The target is a nuclear transport factor 2 family protein from Nocardia.

Target sequence: MSDSIVGPTPRGQAKAARPRRFPLDFADFQAINALVLRYAAAVDAGDFDQVGELFADAELTMPSADQPIRSNSAVVTAVFRRAVRIYPDTGTPKTRHLVTNFACTPIGSDWAQATSAILVSQSTEDFPLQVIACASYEDSFVRVEGQWRFARRRISLDQVGDTSHHLNP

Starting minibinder sequence: MSELAKEGLELMNDREKKYFFEFMDEVEELLKEDGDEDVENMAEAVKEFYLFLFLLRKSQNKDDDQ

Backbone model:
Amino acid sequence: MSDSIVGPTPRGQAKAARPRRFPLDFADFQAINALVLRYAAAVDAGDFDQVGELFADAELTMPSADQPIRSNSAVVTAVFRRAVRIYPDTGTPKTRHLVTNFACTPIGSDWAQATSAILVSQSTEDFPLQVIACASYEDSFVRVEGQWRFARRRISLDQVGDTSHHLNP
Amino acid sequence: MSELAKEGLELMNDREKKYFFEFMDEVEELLKEDGDEDVENMAEAVKEFYLFLFLLRKSQNKDDDQ
Repeated sequence: MSDSIVGPTPRGQAKAARPRRFPLDFADFQAINALVLRYAAAVDAGDFDQVGELFADAELTMPSADQPIRSNSAVVTAVFRRAVRIYPDTGTPKTRHLVTNFACTPIGSDWAQATSAILVSQSTEDFPLQVIACASYEDSFVRVEGQWRFARRRISLDQVGDTSHHLNP
Repeated sequence: MSELAKEGLELMNDREKKYFFEFMDEVEELLKEDGDEDVENMAEAVKEFYLFLFLLRKSQNKDDDQ
């Protein structure tokens, strides 16, 4: 009989029994990595409905907010659409979110955590290619009915360059 | 209301306030449509992020108006 651990935060065992890491097989790692990469691709495409869907069953904490947006794809979509400038010629923000330093740790058979460092570059007509922000993601994932999904994301804005071409007024 | 929200709101002109409140009205409607029980906290989270971005844009666009 196995215990099902489905939450993003395992119940810690007492100090005498430390949590053990469960190996992720390659298919699990691919599925989790694909979620992280799908977010980057969706934002760079201006596909904010896809961003909302990615977090439809998750808690998403934006920079400087104390509380997450919980399990509400429509609100997530609205927040990104309000924040991110879209250029009419391409229908995109003209950015590239480069996911780096991806580190993924299994916490249970159906639960994993990951951290990433993100460089956001941008180039527009009067704005030469440059890095406009460095960010960090702290992510948790759950597997539900055989499929991995986001459970939590916290976005931190670590270093800020010139974001004047990326953010709506 | 958080301290950040108070400070950001005090720096907005009338047009900026109009956009802010129109957006927050949209967010509150979306929260109610989903039957969310935690409308106030989630709206506050969105408000805090909006005001963070507003302050960031102000700090980067220090050219006098126009």

All structures here are computed, and each effect on binding is judged by a model's score for the interface rather than by experiment.

## Trial 1: L31Q

L31Q is predicted to be damaging. In the starting design, L31 on the binder's second helix rests against the target's V75, whereas glutamine only grazes V75 and N72. The binder's V27 and M42 pick up contacts with V75, but these apparently do not make up for replacing a hydrophobic partner with a polar amide. The starting design remains the incumbent.

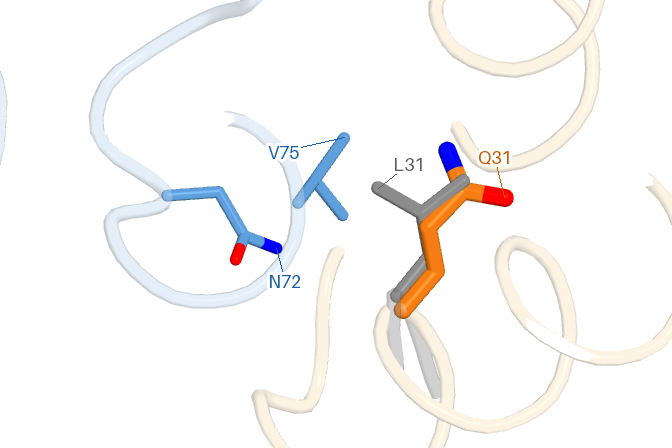
L31Q beside target N72 and V75, with the old side chain in gray, the new one in orange and target residues in blue. Only one of the repeated predictions is pictured each time, with dashes for its possible hydrogen bonds; the text goes by what most predictions agree on, which may be fewer bonds.

## Trial 2: Y19R

With Y19R, the design is a better predicted binder. Y19, also on helix 2, hardly reaches the target's R82. Arginine hydrogen-bonds to the backbone of target P169, against which the binder's Y50 and L53 now settle too. There are costs: R19 brings a positive charge close to R82, binder Y50 loses its hydrogen bond to that residue, and binder Q60 no longer packs against target T163. The added hold on the end of the target chain plausibly outweighs them. The Y19R design becomes the incumbent.

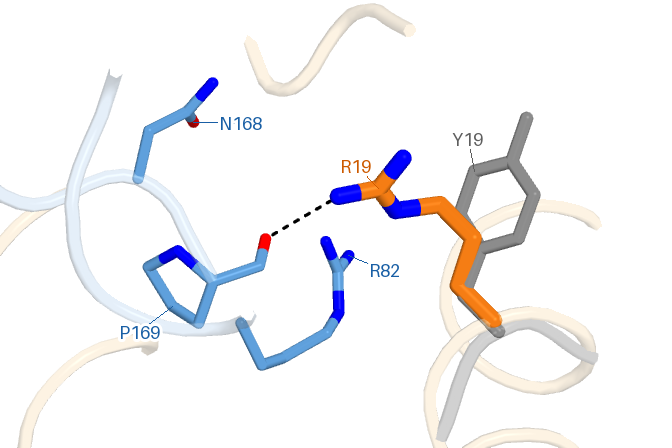
Y19R with target R82, N168 and P169.

## Trial 3: F23Q

F23Q is predicted to be tolerated, with no gain over the incumbent. The F23 ring on helix 2 covers A78, V79 and R82 of a target helix. Glutamine keeps only R82 but adds a hydrogen bond to it, and the binder's R19 no longer sits near that like charge. These polar gains may offset the lost hydrophobic cover. F23 stays.

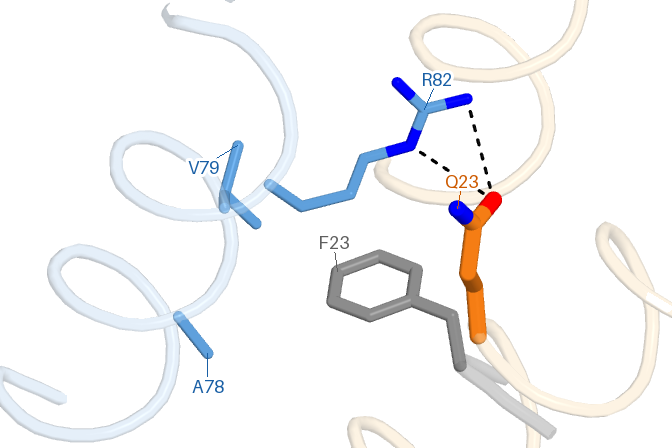
F23Q with target A78, V79 and R82.

## Trial 4: A45T/K62S

The pair A45T/K62S leaves the score essentially unchanged. On helix 3, threonine preserves alanine's contact with target Q67 and adds a hydrogen bond to its backbone. Nearby, however, binder E48 loses its contact with target A65 and its bond to the D66 backbone. In the binder's tail, serine gives up the contact K62 made with target S164. Gains and losses may cancel, and neither mutation is kept.

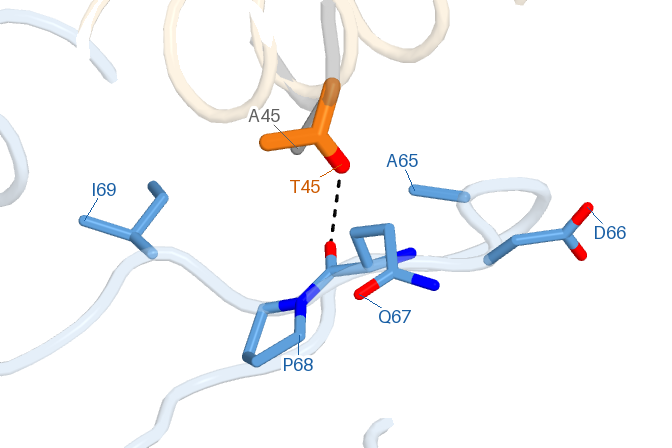
A45T alongside the target segment from A65 to I69.

## Trial 5: F49Y

F49Y is predicted to bind about as well as the incumbent. F49, on helix 3, lies against the target's M62, P63 and V79, and tyrosine meets the same residues. This nonpolar patch seems to accept either ring without rewarding the hydroxyl. Binder Y50 regains its hydrogen bond to target R82, while Y50 and L53 leave target P169. The incumbent stands.

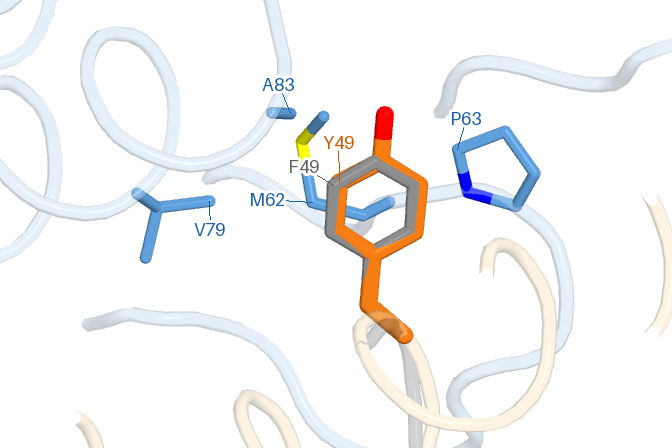
F49Y with target M62, P63, V79 and A83.

## Trial 6: L53Y/L56V

Together, L53Y/L56V are neutral by the score. Both lie further along helix 3. L53 touches target A83 and P169; tyrosine keeps A83, exchanges P169 for L167 and hydrogen-bonds to R82. Shortening L56 to valine shifts its contact from target V160 to L167. The hydrophobic contacts are redistributed, and even with a new bond from binder R57 to the target's N168 backbone, no advantage emerges. The pair is dropped.

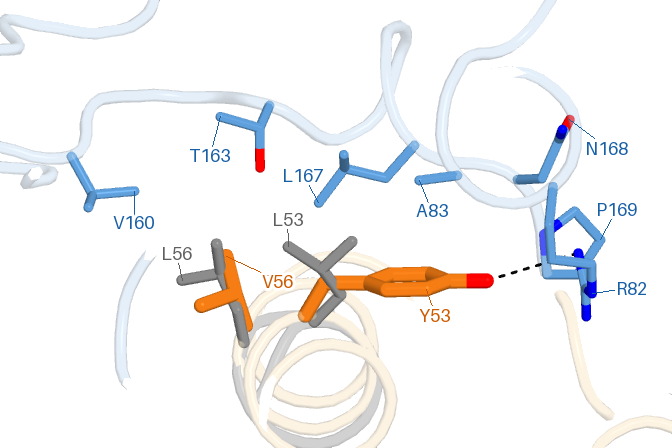
L53Y/L56V with target R82, A83, V160, L167 and neighboring residues.

## Trial 7: L53V

L53V makes no appreciable difference to predicted binding. The shorter, branched side chain loses target A83 and P169 and finds L167, while binder R57 gains contacts with target S164 and L167. With several nonpolar partners within reach, position 53 may not need an exact fit. Leucine is retained.

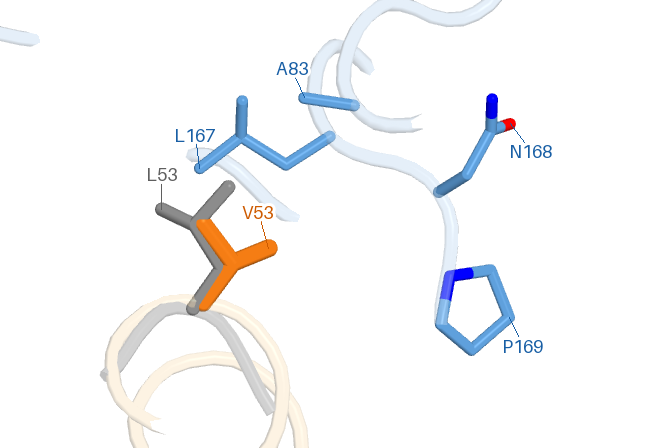
L53V with target A83, L167, N168 and P169.

## Trial 8: Y50I/F52Y

The Y50I/F52Y variant scores level with the incumbent. At position 50 on helix 3, isoleucine still leans on target R82 but lacks tyrosine's contact with P169. Arginine has a hydrocarbon stalk that an aliphatic residue can cover, which may be why the ring is dispensable here. At position 52, tyrosine reproduces phenylalanine's contacts with target P63, S64 and L157. Neither change is carried forward.

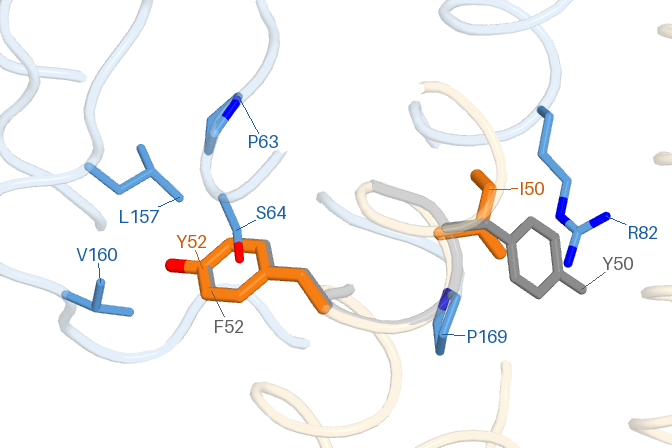
Y50I/F52Y with target P63, S64, R82, L157, V160 and P169.

## Trial 9: L53M

L53M is neither superior nor inferior by the score. Like valine, methionine trades target A83 and P169 for L167, and binder Y50 again recovers its hydrogen bond to target R82. A long, flexible side chain thus fares like a short, branched one, supporting the idea of a permissive nonpolar site. The incumbent is unchanged.

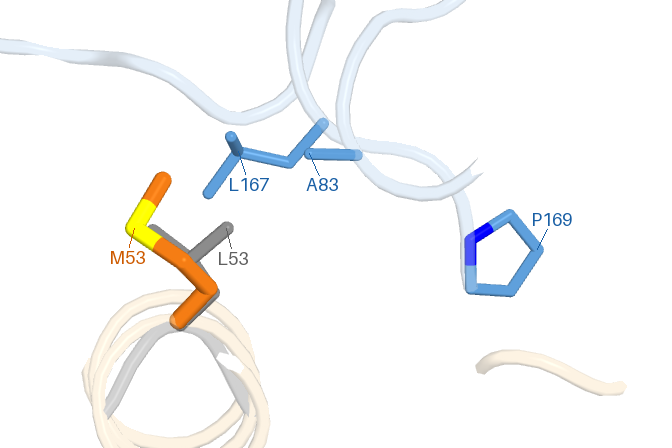
L53M with target A83, L167 and P169.

## Trial 10: F49Y/K62L

The model treats F49Y/K62L as tolerated but not advantageous. Y49 again matches phenylalanine's contacts with target M62, P63 and V79, and leucine in the binder's tail touches target S164 as lysine did. Since F49Y alone is also neutral, K62L appears to add little, as might be expected of a hydrophobic residue facing a small polar one. Both are set aside.

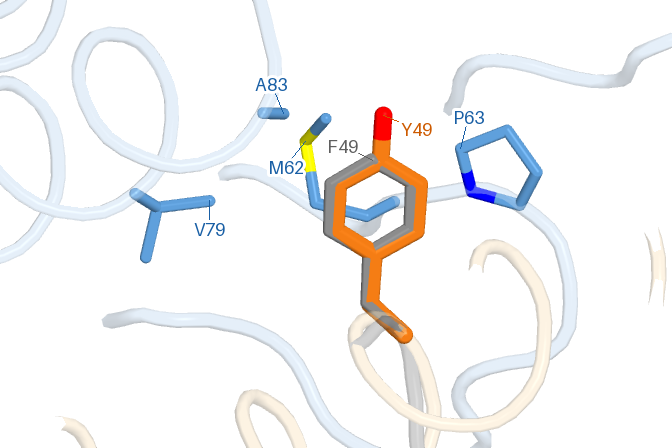
F49Y, one mutation of the pair, with target M62, P63, V79 and A83.

## Trial 11: F23W/E48M

For F23W/E48M, predicted binding holds steady. Tryptophan, despite its size, keeps only target R82 among F23's partners and loses A78 and V79. On helix 3, methionine merely brushes target S64 and A65, giving up E48's packing against A65 and its hydrogen bond to the D66 backbone. It also removes a negative charge from beside D66. Relief of that repulsion could balance the losses, but the two mutations cannot be weighed separately. Neither is adopted.

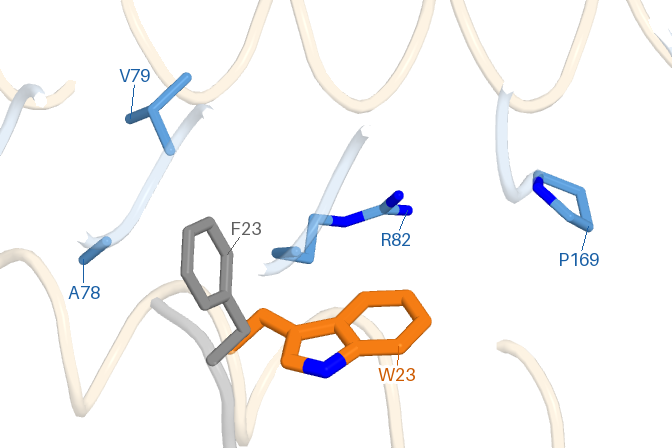
F23W with target A78, V79, R82 and P169.

## Trial 12: F23Y/Y50H

F23Y/Y50H comes out on a par with the incumbent. Y23 holds target A78 and R82 but releases V79. Histidine at position 50 picks up V79, keeps R82 and leaves P169. The target's V79 thus passes from one binder helix to the other and stays covered, which may account for the even result. The incumbent still carries only Y19R.

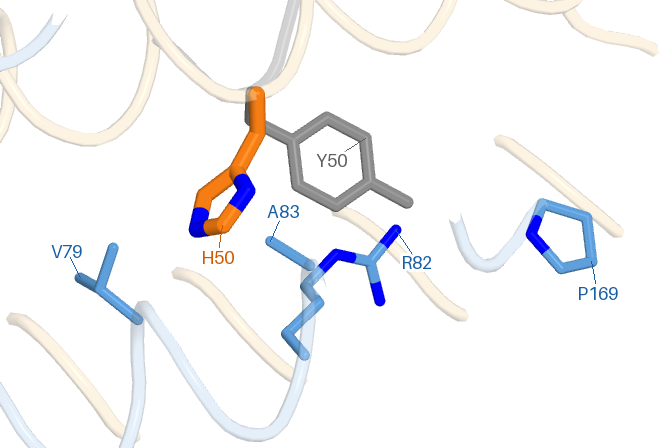
Y50H with target V79, R82, A83 and P169.

## Trial 13: S2N/F49Y

S2N/F49Y is superior by the score. S2, at the binder's N-terminus, has no persistent contact with the target, whereas asparagine hydrogen-bonds to the backbone of target S64. Y49 keeps the familiar contacts with target M62, P63 and V79. Binder D34 and Y50 also gain hydrogen bonds to target N72 and R82, respectively, but both bonds appear with the neutral F49Y/K62L as well.

Because F49Y alone is neutral on the same incumbent, N2 is the likelier source of the gain, although it is not tried without Y49. Both mutations join Y19R in the new incumbent.

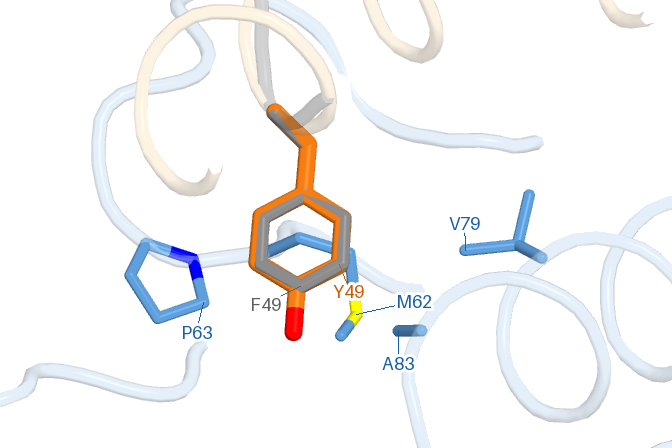
F49Y, here paired with S2N, with target M62, P63, V79 and A83.

## Trial 14: L30F/L53S

The L30F/L53S design is predicted to bind worse. L30 on helix 2 sits against target A74 and V75; phenylalanine keeps A74 but swaps V75 for A78. In this incumbent L53 touches target A83 and L167, and serine scarcely reaches even L167. Unlike the residues tolerated earlier at position 53, serine offers almost no nonpolar surface. That loss, the lost V75 contact or both could be responsible, and both leucines stay.

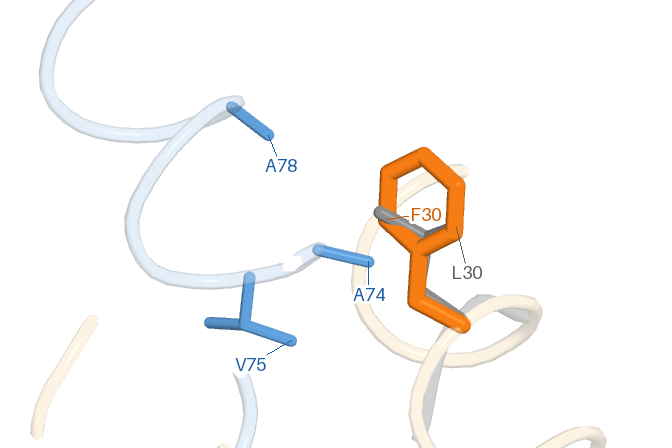
L30F with target A74, V75 and A78.

## Trial 15: F52Y

On its own, F52Y has no real effect on the score. Tyrosine lies against target P63, S64 and L157 just as phenylalanine does, and the rest of the interface is undisturbed. As at position 49, the ring appears to do the work, with the hydroxyl gaining no new partner. F52 remains.

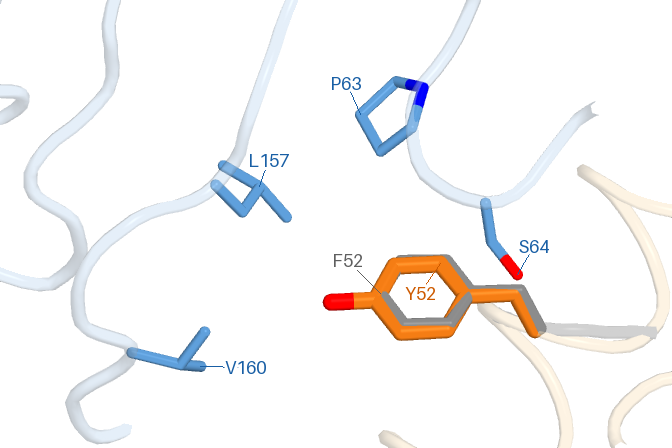
F52Y with target P63, S64, L157 and V160.

## Trial 16: F23L

F23L yields a poorer predicted binder. Leucine keeps target R82 but loses A78 and V79, while binder Y50 gains a contact with V79 and loses its hydrogen bond to R82. Lost cover cannot be the whole explanation, since glutamine and tryptophan give up the same contacts without penalty, albeit on the earlier incumbent and, for tryptophan, alongside E48M. An amide or an aromatic ring may suit the guanidinium group of R82 better than leucine does, but the contacts do not settle this. F23 is kept.

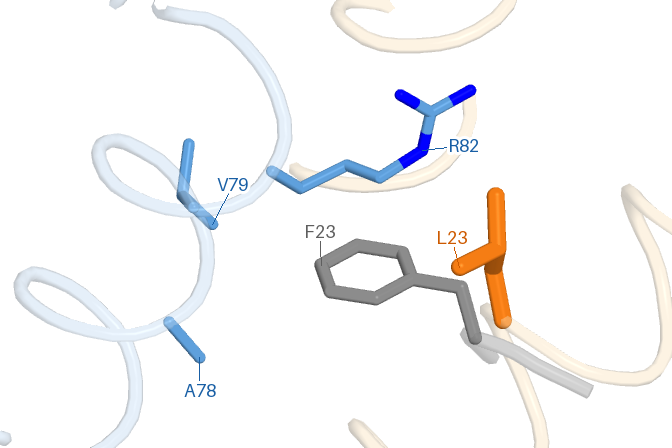
F23L with target A78, V79 and R82.

## The resulting design and what the target favors

The best design overall carries S2N/Y19R/F49Y. It is superior to the start by the score, and its interface is predicted with confidence.

Final sequence: MNELAKEGLELMNDREKKRFFEFMDEVEELLKEDGDEDVENMAEAVKEYYLFLFLLRKSQNKDDDQ

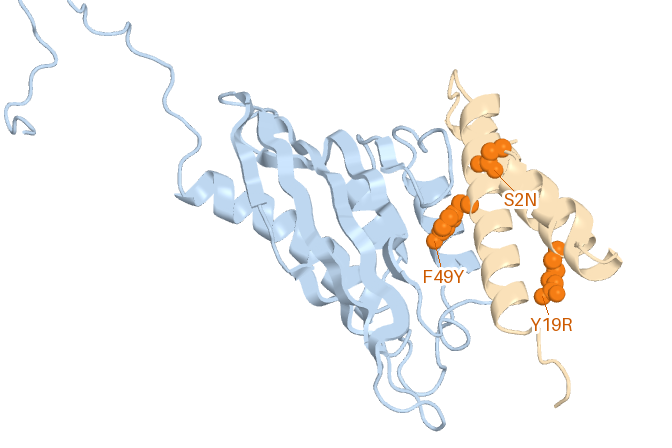
The final complex, with the target in pale blue, the binder in pale orange and the side chains that differ from the start as orange spheres.

The predictions favor a hydrophobic face spread over two binder helices. On helix 2, F23, V27, L30 and L31 cover the target helix from A74 to R82. On helix 3, M42 and V46 meet target I69, aromatic residues at 49 and 52 flank target P63, and L53 and L56 reach target L167. Phenylalanine and tyrosine serve equally at 49 and 52. Position 53 accepts varied side chains with nonpolar bulk, and position 50 tolerates isoleucine or histidine in the pairs tried.

Polar residues line the edges: binder D34 and D36 bond to target N72, D38 forms a salt bridge with target R70, and R57 and Q60 bond to the target's C-terminal backbone. These positions are not varied, so their importance is inferred from the structure alone. Both predicted improvements accompany a new hydrogen bond to target backbone from a position that had little contact, favoring arginine at 19 and probably asparagine at 2. The R19 bond is absent from the final model, however, and other added hydrogen bonds bring no net gain.

The predictions argue against glutamine at 31, leucine at 23 and the combination L30F/L53S. They favor keeping the leucines over target V75 and the ring beside target R82, while seeking further contacts at the rim.